# Fitting a minibinder to ribosomal protein bS20

The target is bS20, an RNA-binding protein of the bacterial small ribosomal subunit. The site is a helical surface rich in lysine and arginine, with nonpolar side chains scattered between them.

Target sequence: MATHSSASKAHKQSLVRRARNRHYRSMTRKAIKRFNAALEAADKEAVTTTYKNAERILRRVAGKGVLKPQAANRTISRLSRKLNQALASK

The starting binder has 64 residues and meets the site with two helices: SEVQEEYEEKFDLFDEMEDLIEEIRERGGGKLADILERALDKLADKVFAEYAEELEEEAEEEEQ

Predicted complex (target, then binder):
Amino acid sequence: MATHSSASKAHKQSLVRRARNRHYRSMTRKAIKRFNAALEAADKEAVTTTYKNAERILRRVAGKGVLKPQAANRTISRLSRKLNQALASK
Amino acid sequence: SEVQEEYEEKFDLFDEMEDLIEEIRERGGGKLADILERALDKLADKVFAEYAEELEEEAEEEEQ
């Protein structure tokens, strides 16, 4: 019969956390996607603009507690290296 | 559940609003985009808290 009512309550409480994390992680993924698209287009101005926006969003999402600060910093550093490589090309 | 489905639609709309805010920023409306982004953050925090309350009410009804 009702074999999971307490487990169902705990599961429902975790749904809110997952939804919040999904929302902010989606923003992060989209910002990185825009940066990568600018890299593929070899548009140095767009690469710089999308990098600054990705950094802004990563710091925002980390401030929400969705990403650990160290994870956000590692990602920002990786994007910064790609930016520097793109700007040094040609 | 009905509560989960209702709120997930709201969160899909939030994702679409974030996309629109970034399009505004790309078109040179950075000041407007910053204002909208801050407002959306505040709204999202309220809606996430509301979701938690509605899910707790749903769970209590299931136990009765």

All structures and binding effects here come from computation, not from laboratory measurement. Each trial edits the working design, the best binder so far, which is replaced only when a variant beats it.

## The middle of the interface

What does Asp15Tyr do to helix 1, where the binder's aspartate hydrogen-bonds to target His23?

Prediction: The calculation strongly disfavors it and finds no reliable binding pose. A bulky, neutral ring may be a poor substitute for a small acid on this positive surface.

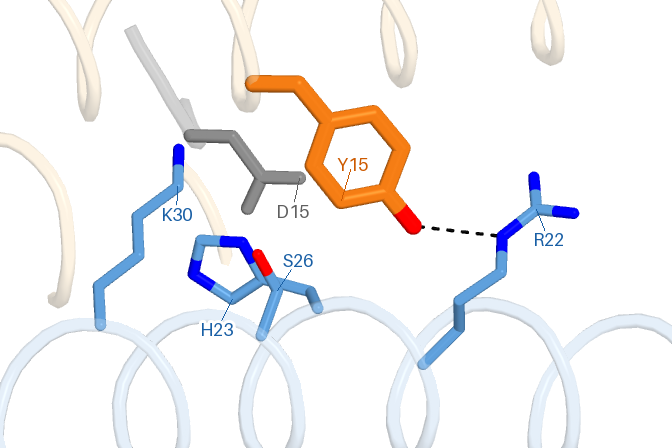
Asp15Tyr near target Arg22, His23, Ser26 and Lys30, with the old side chain gray, the new one orange and target residues blue. Here and below, any dashes link polar atoms that lie close in one sampled model; the text counts only contacts that most of the models share.

On helix 2, binder Asp45 forms a salt bridge with target Lys64. How does Asp45Arg fare?

Prediction: A much weaker binder is expected, with no dependable pose. Reversing the charge probably turns attraction to the lysine into repulsion.

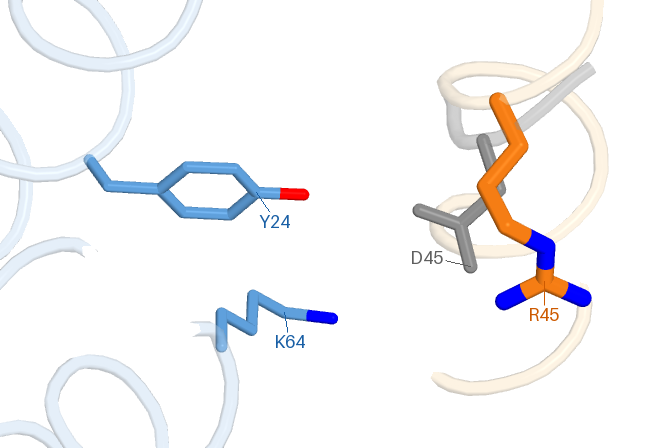
Asp45Arg beside target Tyr24 and Lys64.

What about Asp41Ser with Asp45Glu, altering the acids that pair with target Arg60 and Lys64, respectively?

Prediction: The pair is expected to hurt. Ser41 only grazes the target, while Glu45 turns to target Arg20 and Tyr24. Both original salt bridges disappear, as do others to target Arg56 and Arg60. The new contacts apparently fail to compensate, though neither edit can be blamed alone.

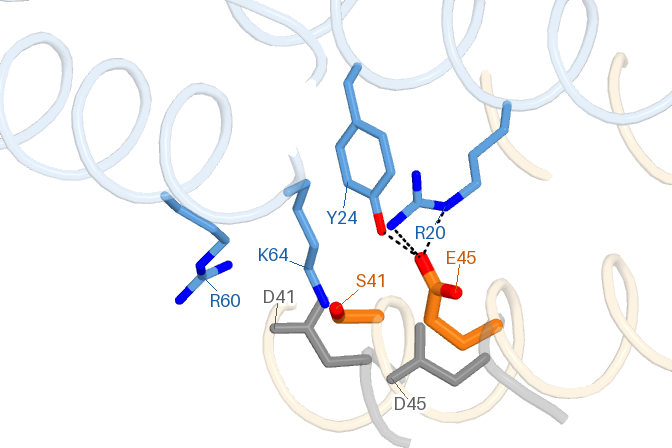
Asp41Ser and Asp45Glu among target Arg20, Tyr24, Arg60 and Lys64.

Binder Phe48 rests against target Ala19, Arg20 and His23. What happens when Phe48Tyr adds a hydroxyl?

Prediction: Computed affinity falls sharply, and no convincing pose emerges. The ring may sit too snugly to accommodate an extra polar group.

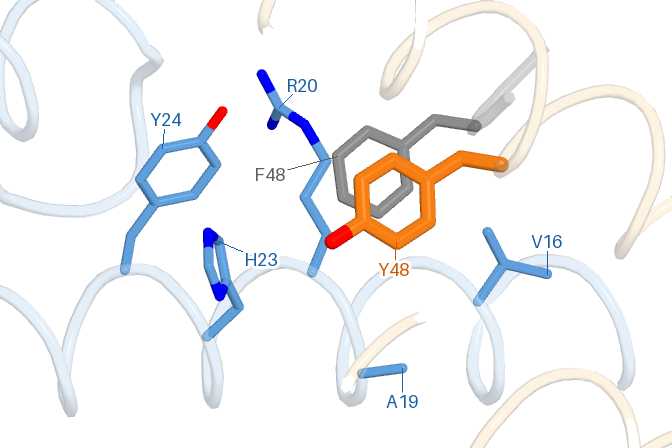
Phe48Tyr with target Val16, Ala19, Arg20, His23 and Tyr24.

How does Asp15Asn, which keeps the shape but removes the charge, compare with the aspartate bonded to target His23?

Prediction: It is heavily disfavored by the calculation, with the pose left uncertain. Since tyrosine also fares badly, the negative charge seems to matter here.

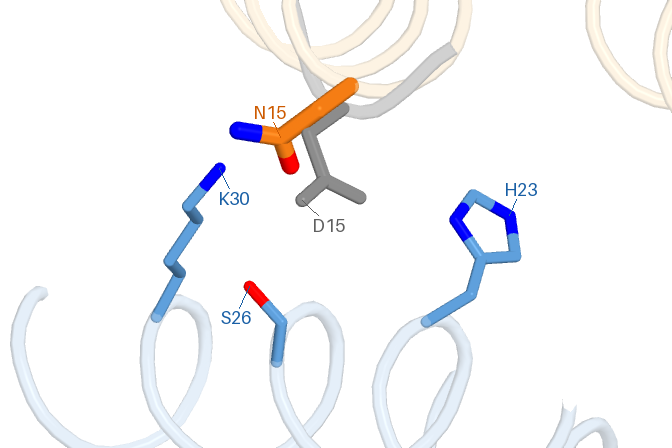
Asp15Asn laid onto the earlier design's pose, near target His23, Ser26 and Lys30.

Binder Asp12 pairs with target Arg22. What does reversing its charge with Asp12Lys do?

Prediction: Modelled affinity is essentially unchanged, and the working design keeps Asp12. Lys12 finds no lasting partner, but binder Glu8, a helical turn away, takes over the salt bridge. That backup probably cushions the reversal.

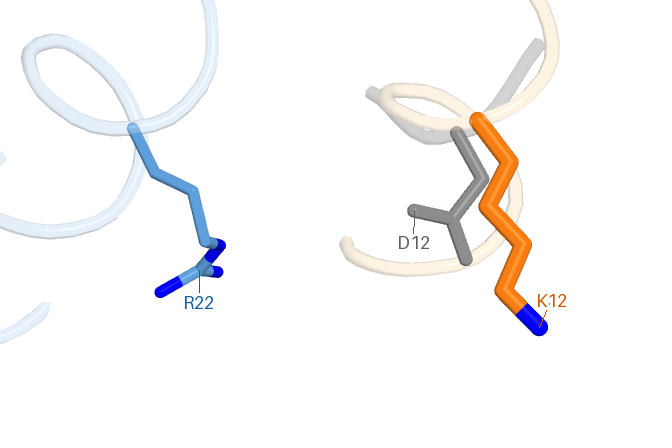
Asp12Lys and target Arg22.

What if Asp41Leu puts a nonpolar side chain in place of the acid paired with target Arg60?

Prediction: The variant is expected to be a far weaker binder, and its pose is unresolved. Leucine cannot form a salt bridge, which likely matters in this basic patch.

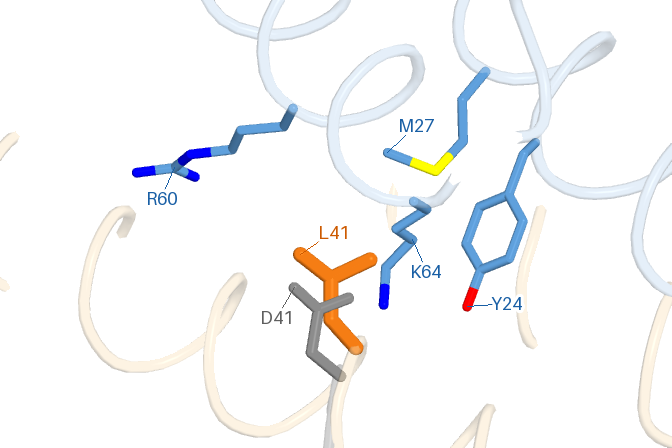
Asp41Leu near target Tyr24, Met27, Arg60 and Lys64.

How does Phe48Ile change the binder's packing against target Ala19, Arg20 and His23?

Prediction: Computed affinity decreases. Ile48 retains only Arg20, and the contacts of helix 1 rearrange. Taken with the tyrosine result, this suggests that the spot suits a broad, flat ring without a polar tip.

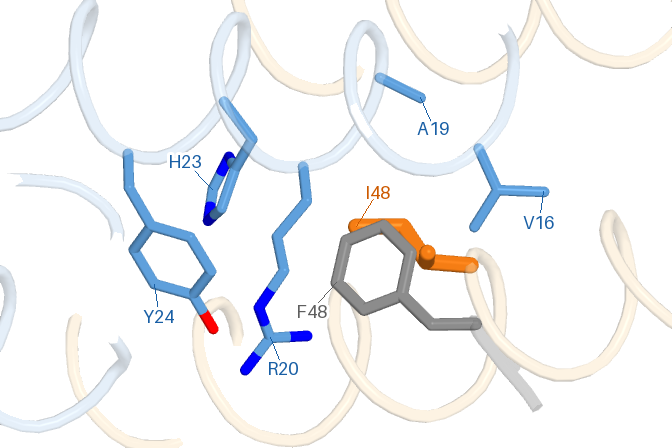
Phe48Ile with target Val16, Ala19, Arg20, His23 and Tyr24.

## Around target His23, Arg34 and Arg56

Binder Glu22 touches target Arg34, Asn53 and Arg56, while binder Glu37 bridges to Arg56 and Arg60. What follows from Glu22Ala with Glu37Lys?

Prediction: The combination is expected to hurt badly, and no trustworthy pose is found. Placing lysine beside the arginines is a plausible cause, but its effect cannot be separated from that of shortening residue 22.

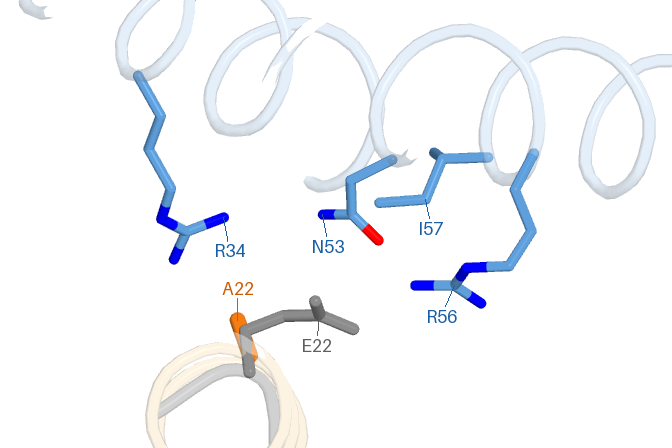
Glu22Ala laid onto the earlier design's pose, with target Arg34, Asn53, Arg56 and Ile57.

Binder Phe14, on helix 1, only brushes target His23. What does Phe14Leu do?

Prediction: The calculation favors it, and Leu14 enters the working design. Leucine makes equally little contact, but binder Glu18 now packs against His23, binder Arg25 leans on target Arg56, and Glu8 replaces Asp12 as the partner of target Arg22. The benefit may be indirect, through the way the helix settles.

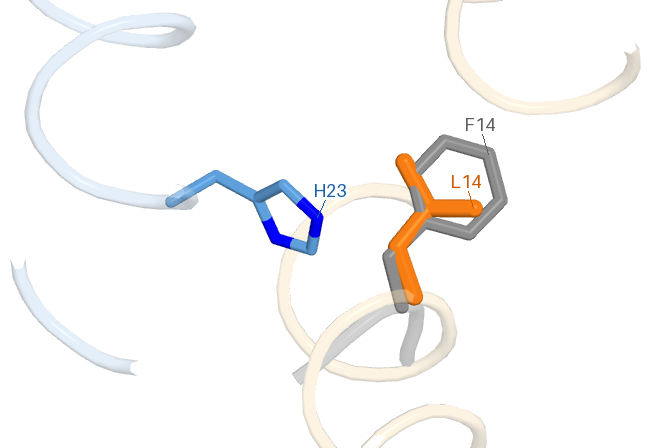
Phe14Leu beside target His23.

Binder Glu22 still hydrogen-bonds to target Asn53 and pairs with Arg56. What comes of Glu22Met?

Prediction: Modelled affinity increases, so Met22 is carried forward. It nestles among target Met27, Lys30, Ala31, Arg34 and Ile57. Meanwhile, binder Asp34 picks up target Arg56, and binder Glu26 pairs with target Arg34. The long, flexible side chain probably fills a nonpolar hollow while neighboring acids satisfy the charges.

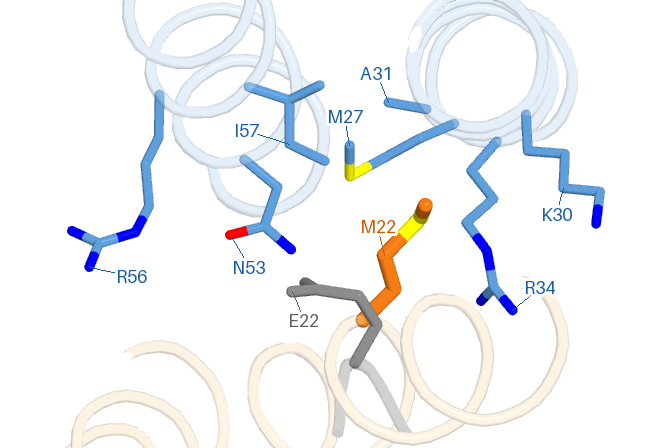
Glu22Met among target Met27, Lys30, Ala31, Arg34, Asn53, Arg56 and Ile57.

## The ends and flanks of the helices

Near the start of helix 1, binder Gln4 now lightly touches target Leu15. How does Gln4Leu fare?

Prediction: A weaker binder is expected. Leu4 makes no persistent contact. Binder Leu55 loses target Leu15 and binder Glu8 loses target Arg22, although the binder's tail gains contacts. Position 4 may be too peripheral to reward a greasy side chain.

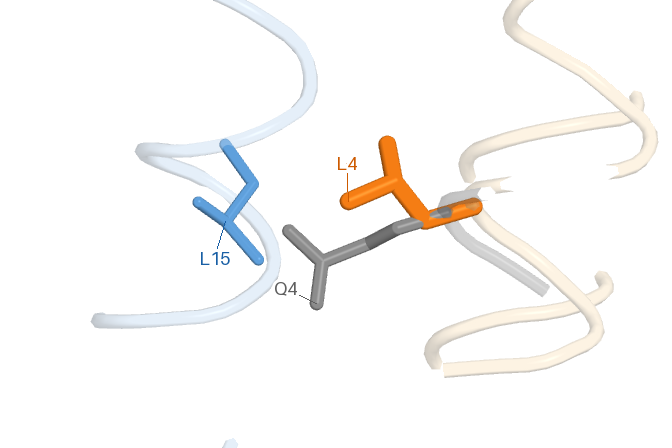
Gln4Leu and target Leu15.

Binder Asp15 still bonds to target His23, whereas binder Glu60 has no regular partner. What does Asp15Asn with Glu60Lys do?

Prediction: The calculation disfavors the pair. Asn15 keeps the hydrogen bond and Lys60 stays unengaged, but binder Asp45 loses target Lys64. Both edits make the binder less negative, which may weaken its attraction to the target.

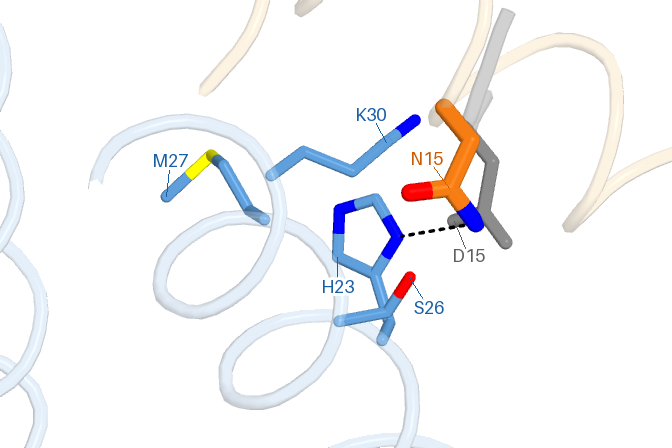
Asp15Asn near target His23, Ser26, Met27 and Lys30.

Binder Glu23 grazes target Arg34, and binder Ala44 grazes target Tyr24. What is the effect of Glu23Asp with Ala44Thr?

Prediction: Together they are expected to help, and both join the working design. Asp23 forms a salt bridge with Arg34, which also gains a backbone hydrogen bond with binder Asp19. Thr44 only skims target His23 and Tyr24. The shorter acid may be better placed, but neither edit is tested alone.

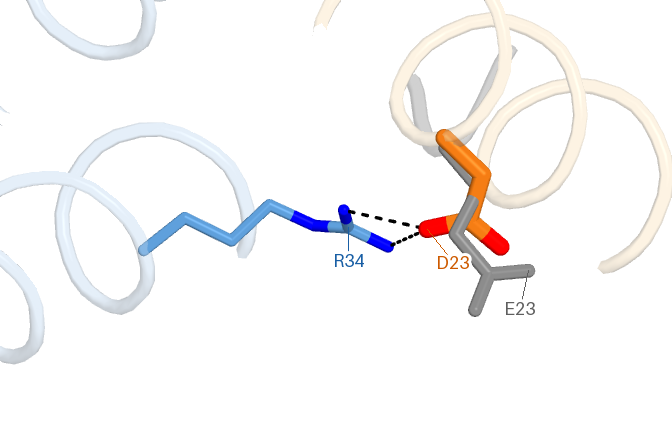
Glu23Asp beside target Arg34.

Binder Gln4 lies at the edge of target Leu15, while binder Arg25 packs against target Asn53 and the like-charged Arg56. How do Gln4Tyr and Arg25Lys fare together?

Prediction: Computed affinity drops. Tyr4 finds no stable contact, and Lys25 hydrogen-bonds to Asn53 but remains near Arg56. Binder Met22 loses target Ile57 and binder Glu26 loses target Thr49, so looser packing may be responsible. Either edit could contribute.

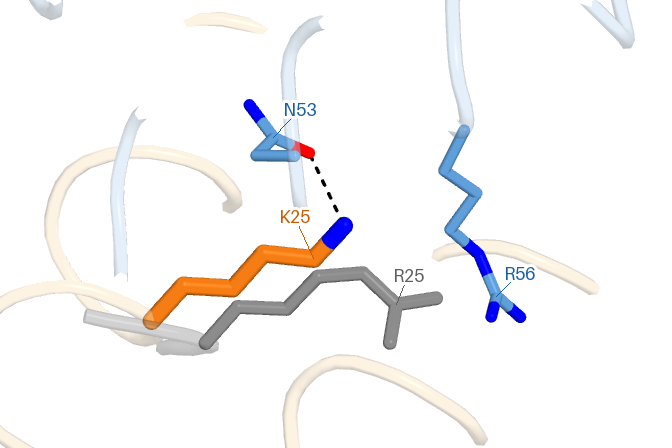
Arg25Lys with target Asn53 and Arg56.

What if Arg25Leu removes the positive charge from that spot beside target Asn53 and Arg56?

Prediction: This is expected to be a much weaker binder. It adopts a different pose, with Leu25 against target Arg29, Lys33 and Asn36. Despite the apparent repulsion, arginine's long, polar side chain may help hold the original arrangement.

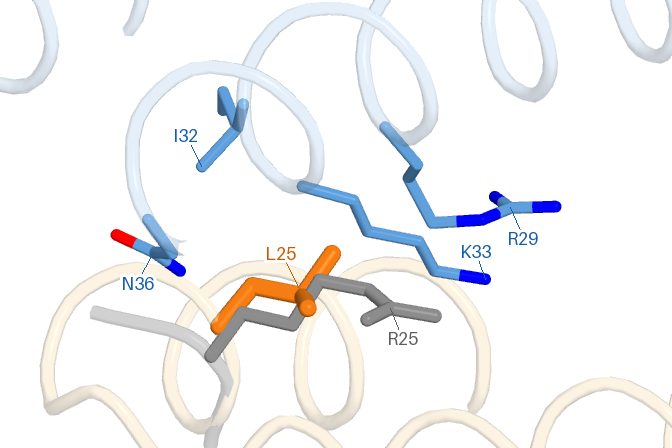
Arg25Leu, with the old binder laid onto the new pose, near target Arg29, Ile32, Lys33 and Asn36.

Binder Asp19 engages target Lys30 and Arg34, and binder Glu26 reaches Arg34, Thr49 and Thr50. What happens when Asp19Glu and Glu26Asp swap their lengths?

Prediction: The swap is disfavored by the calculation. The salt bridges survive, but residue 19 loses its backbone hydrogen bond with Arg34, and Asp26 no longer packs against the threonines. Length seems to matter as well as charge, at one or both positions.

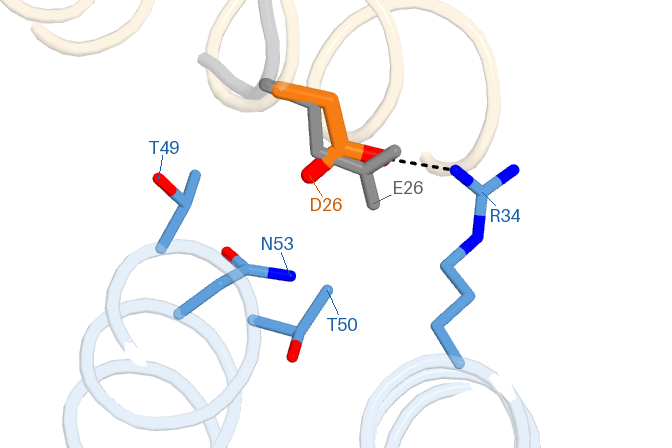
Glu26Asp near target Arg34, Thr49, Thr50 and Asn53.

On helix 2, binder Asp34 pairs with target Arg56, and binder Tyr51 rests on target Val16. What do Asp34Trp and Tyr51Met do?

Prediction: They are expected to hurt. Trp34 makes only glancing contact with Arg56, and although Met51 keeps Val16, binder Leu55 slips off target Leu15. The missing salt bridge and the thinner packing are both plausible causes.

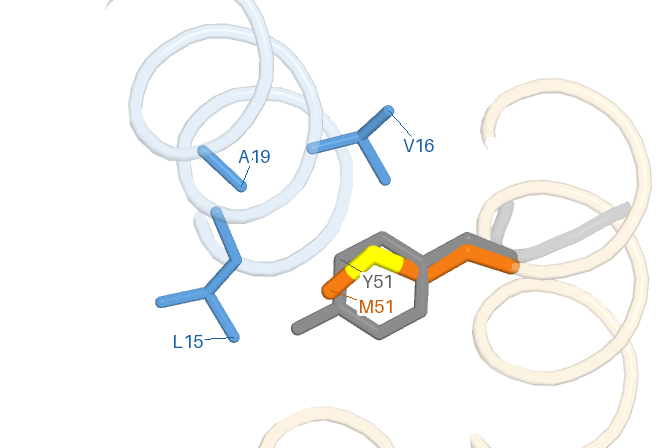
Tyr51Met with target Leu15, Val16 and Ala19.

## What the bS20 surface wants

The best design carries Phe14Leu, Glu22Met, Glu23Asp and Ala44Thr. It is expected to be a far stronger binder than the starting design, and its interface is modelled with confidence.

Final sequence: SEVQEEYEEKFDLLDEMEDLIMDIRERGGGKLADILERALDKLTDKVFAEYAEELEEEAEEEEQ

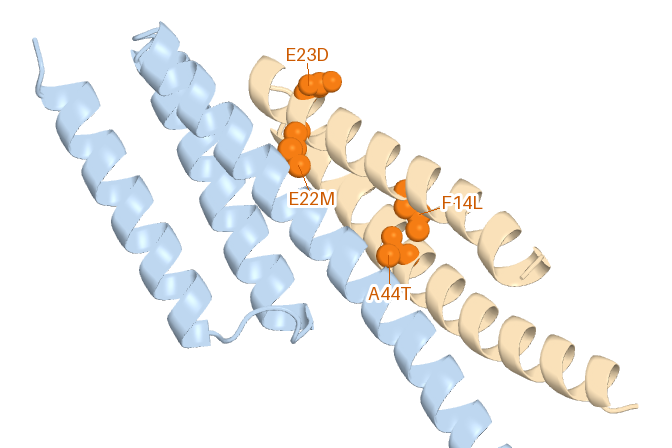
The final complex, with the target pale blue, the binder pale orange and side chains that differ from the start as orange spheres.

The predictions favor an acidic binder with well-fitted nonpolar anchors. The binder's anchors are Phe48, a plain aromatic ring against target Ala19, Arg20 and His23, and Met22, a flexible chain reaching target Met27, Ala31 and Ile57. Binder Phe11, Tyr51 and Leu55 extend the packing along the target's first helix, and leucine is preferred to phenylalanine at position 14.

Around these anchors, the calculations favor acids: binder Asp15 at target His23, Asp19 at Lys30, Asp23 and Glu26 at Arg34, Asp34 and Glu37 at Arg56, Glu18 and Glu37 at Arg60, and Asp41 and Asp45 at Lys64. Binder Arg25 is an exception worth keeping, and position 12 tolerates a charge reversal, probably because Glu8 can step in.

The predictions argue against neutralizing binder positions 15 or 41, making 45 positive, altering the ring at 48, or putting large nonpolar groups at position 4. The one acid profitably traded for a nonpolar residue is Glu22, where nonpolar target surface lies within reach and other acids can take over the salt bridge.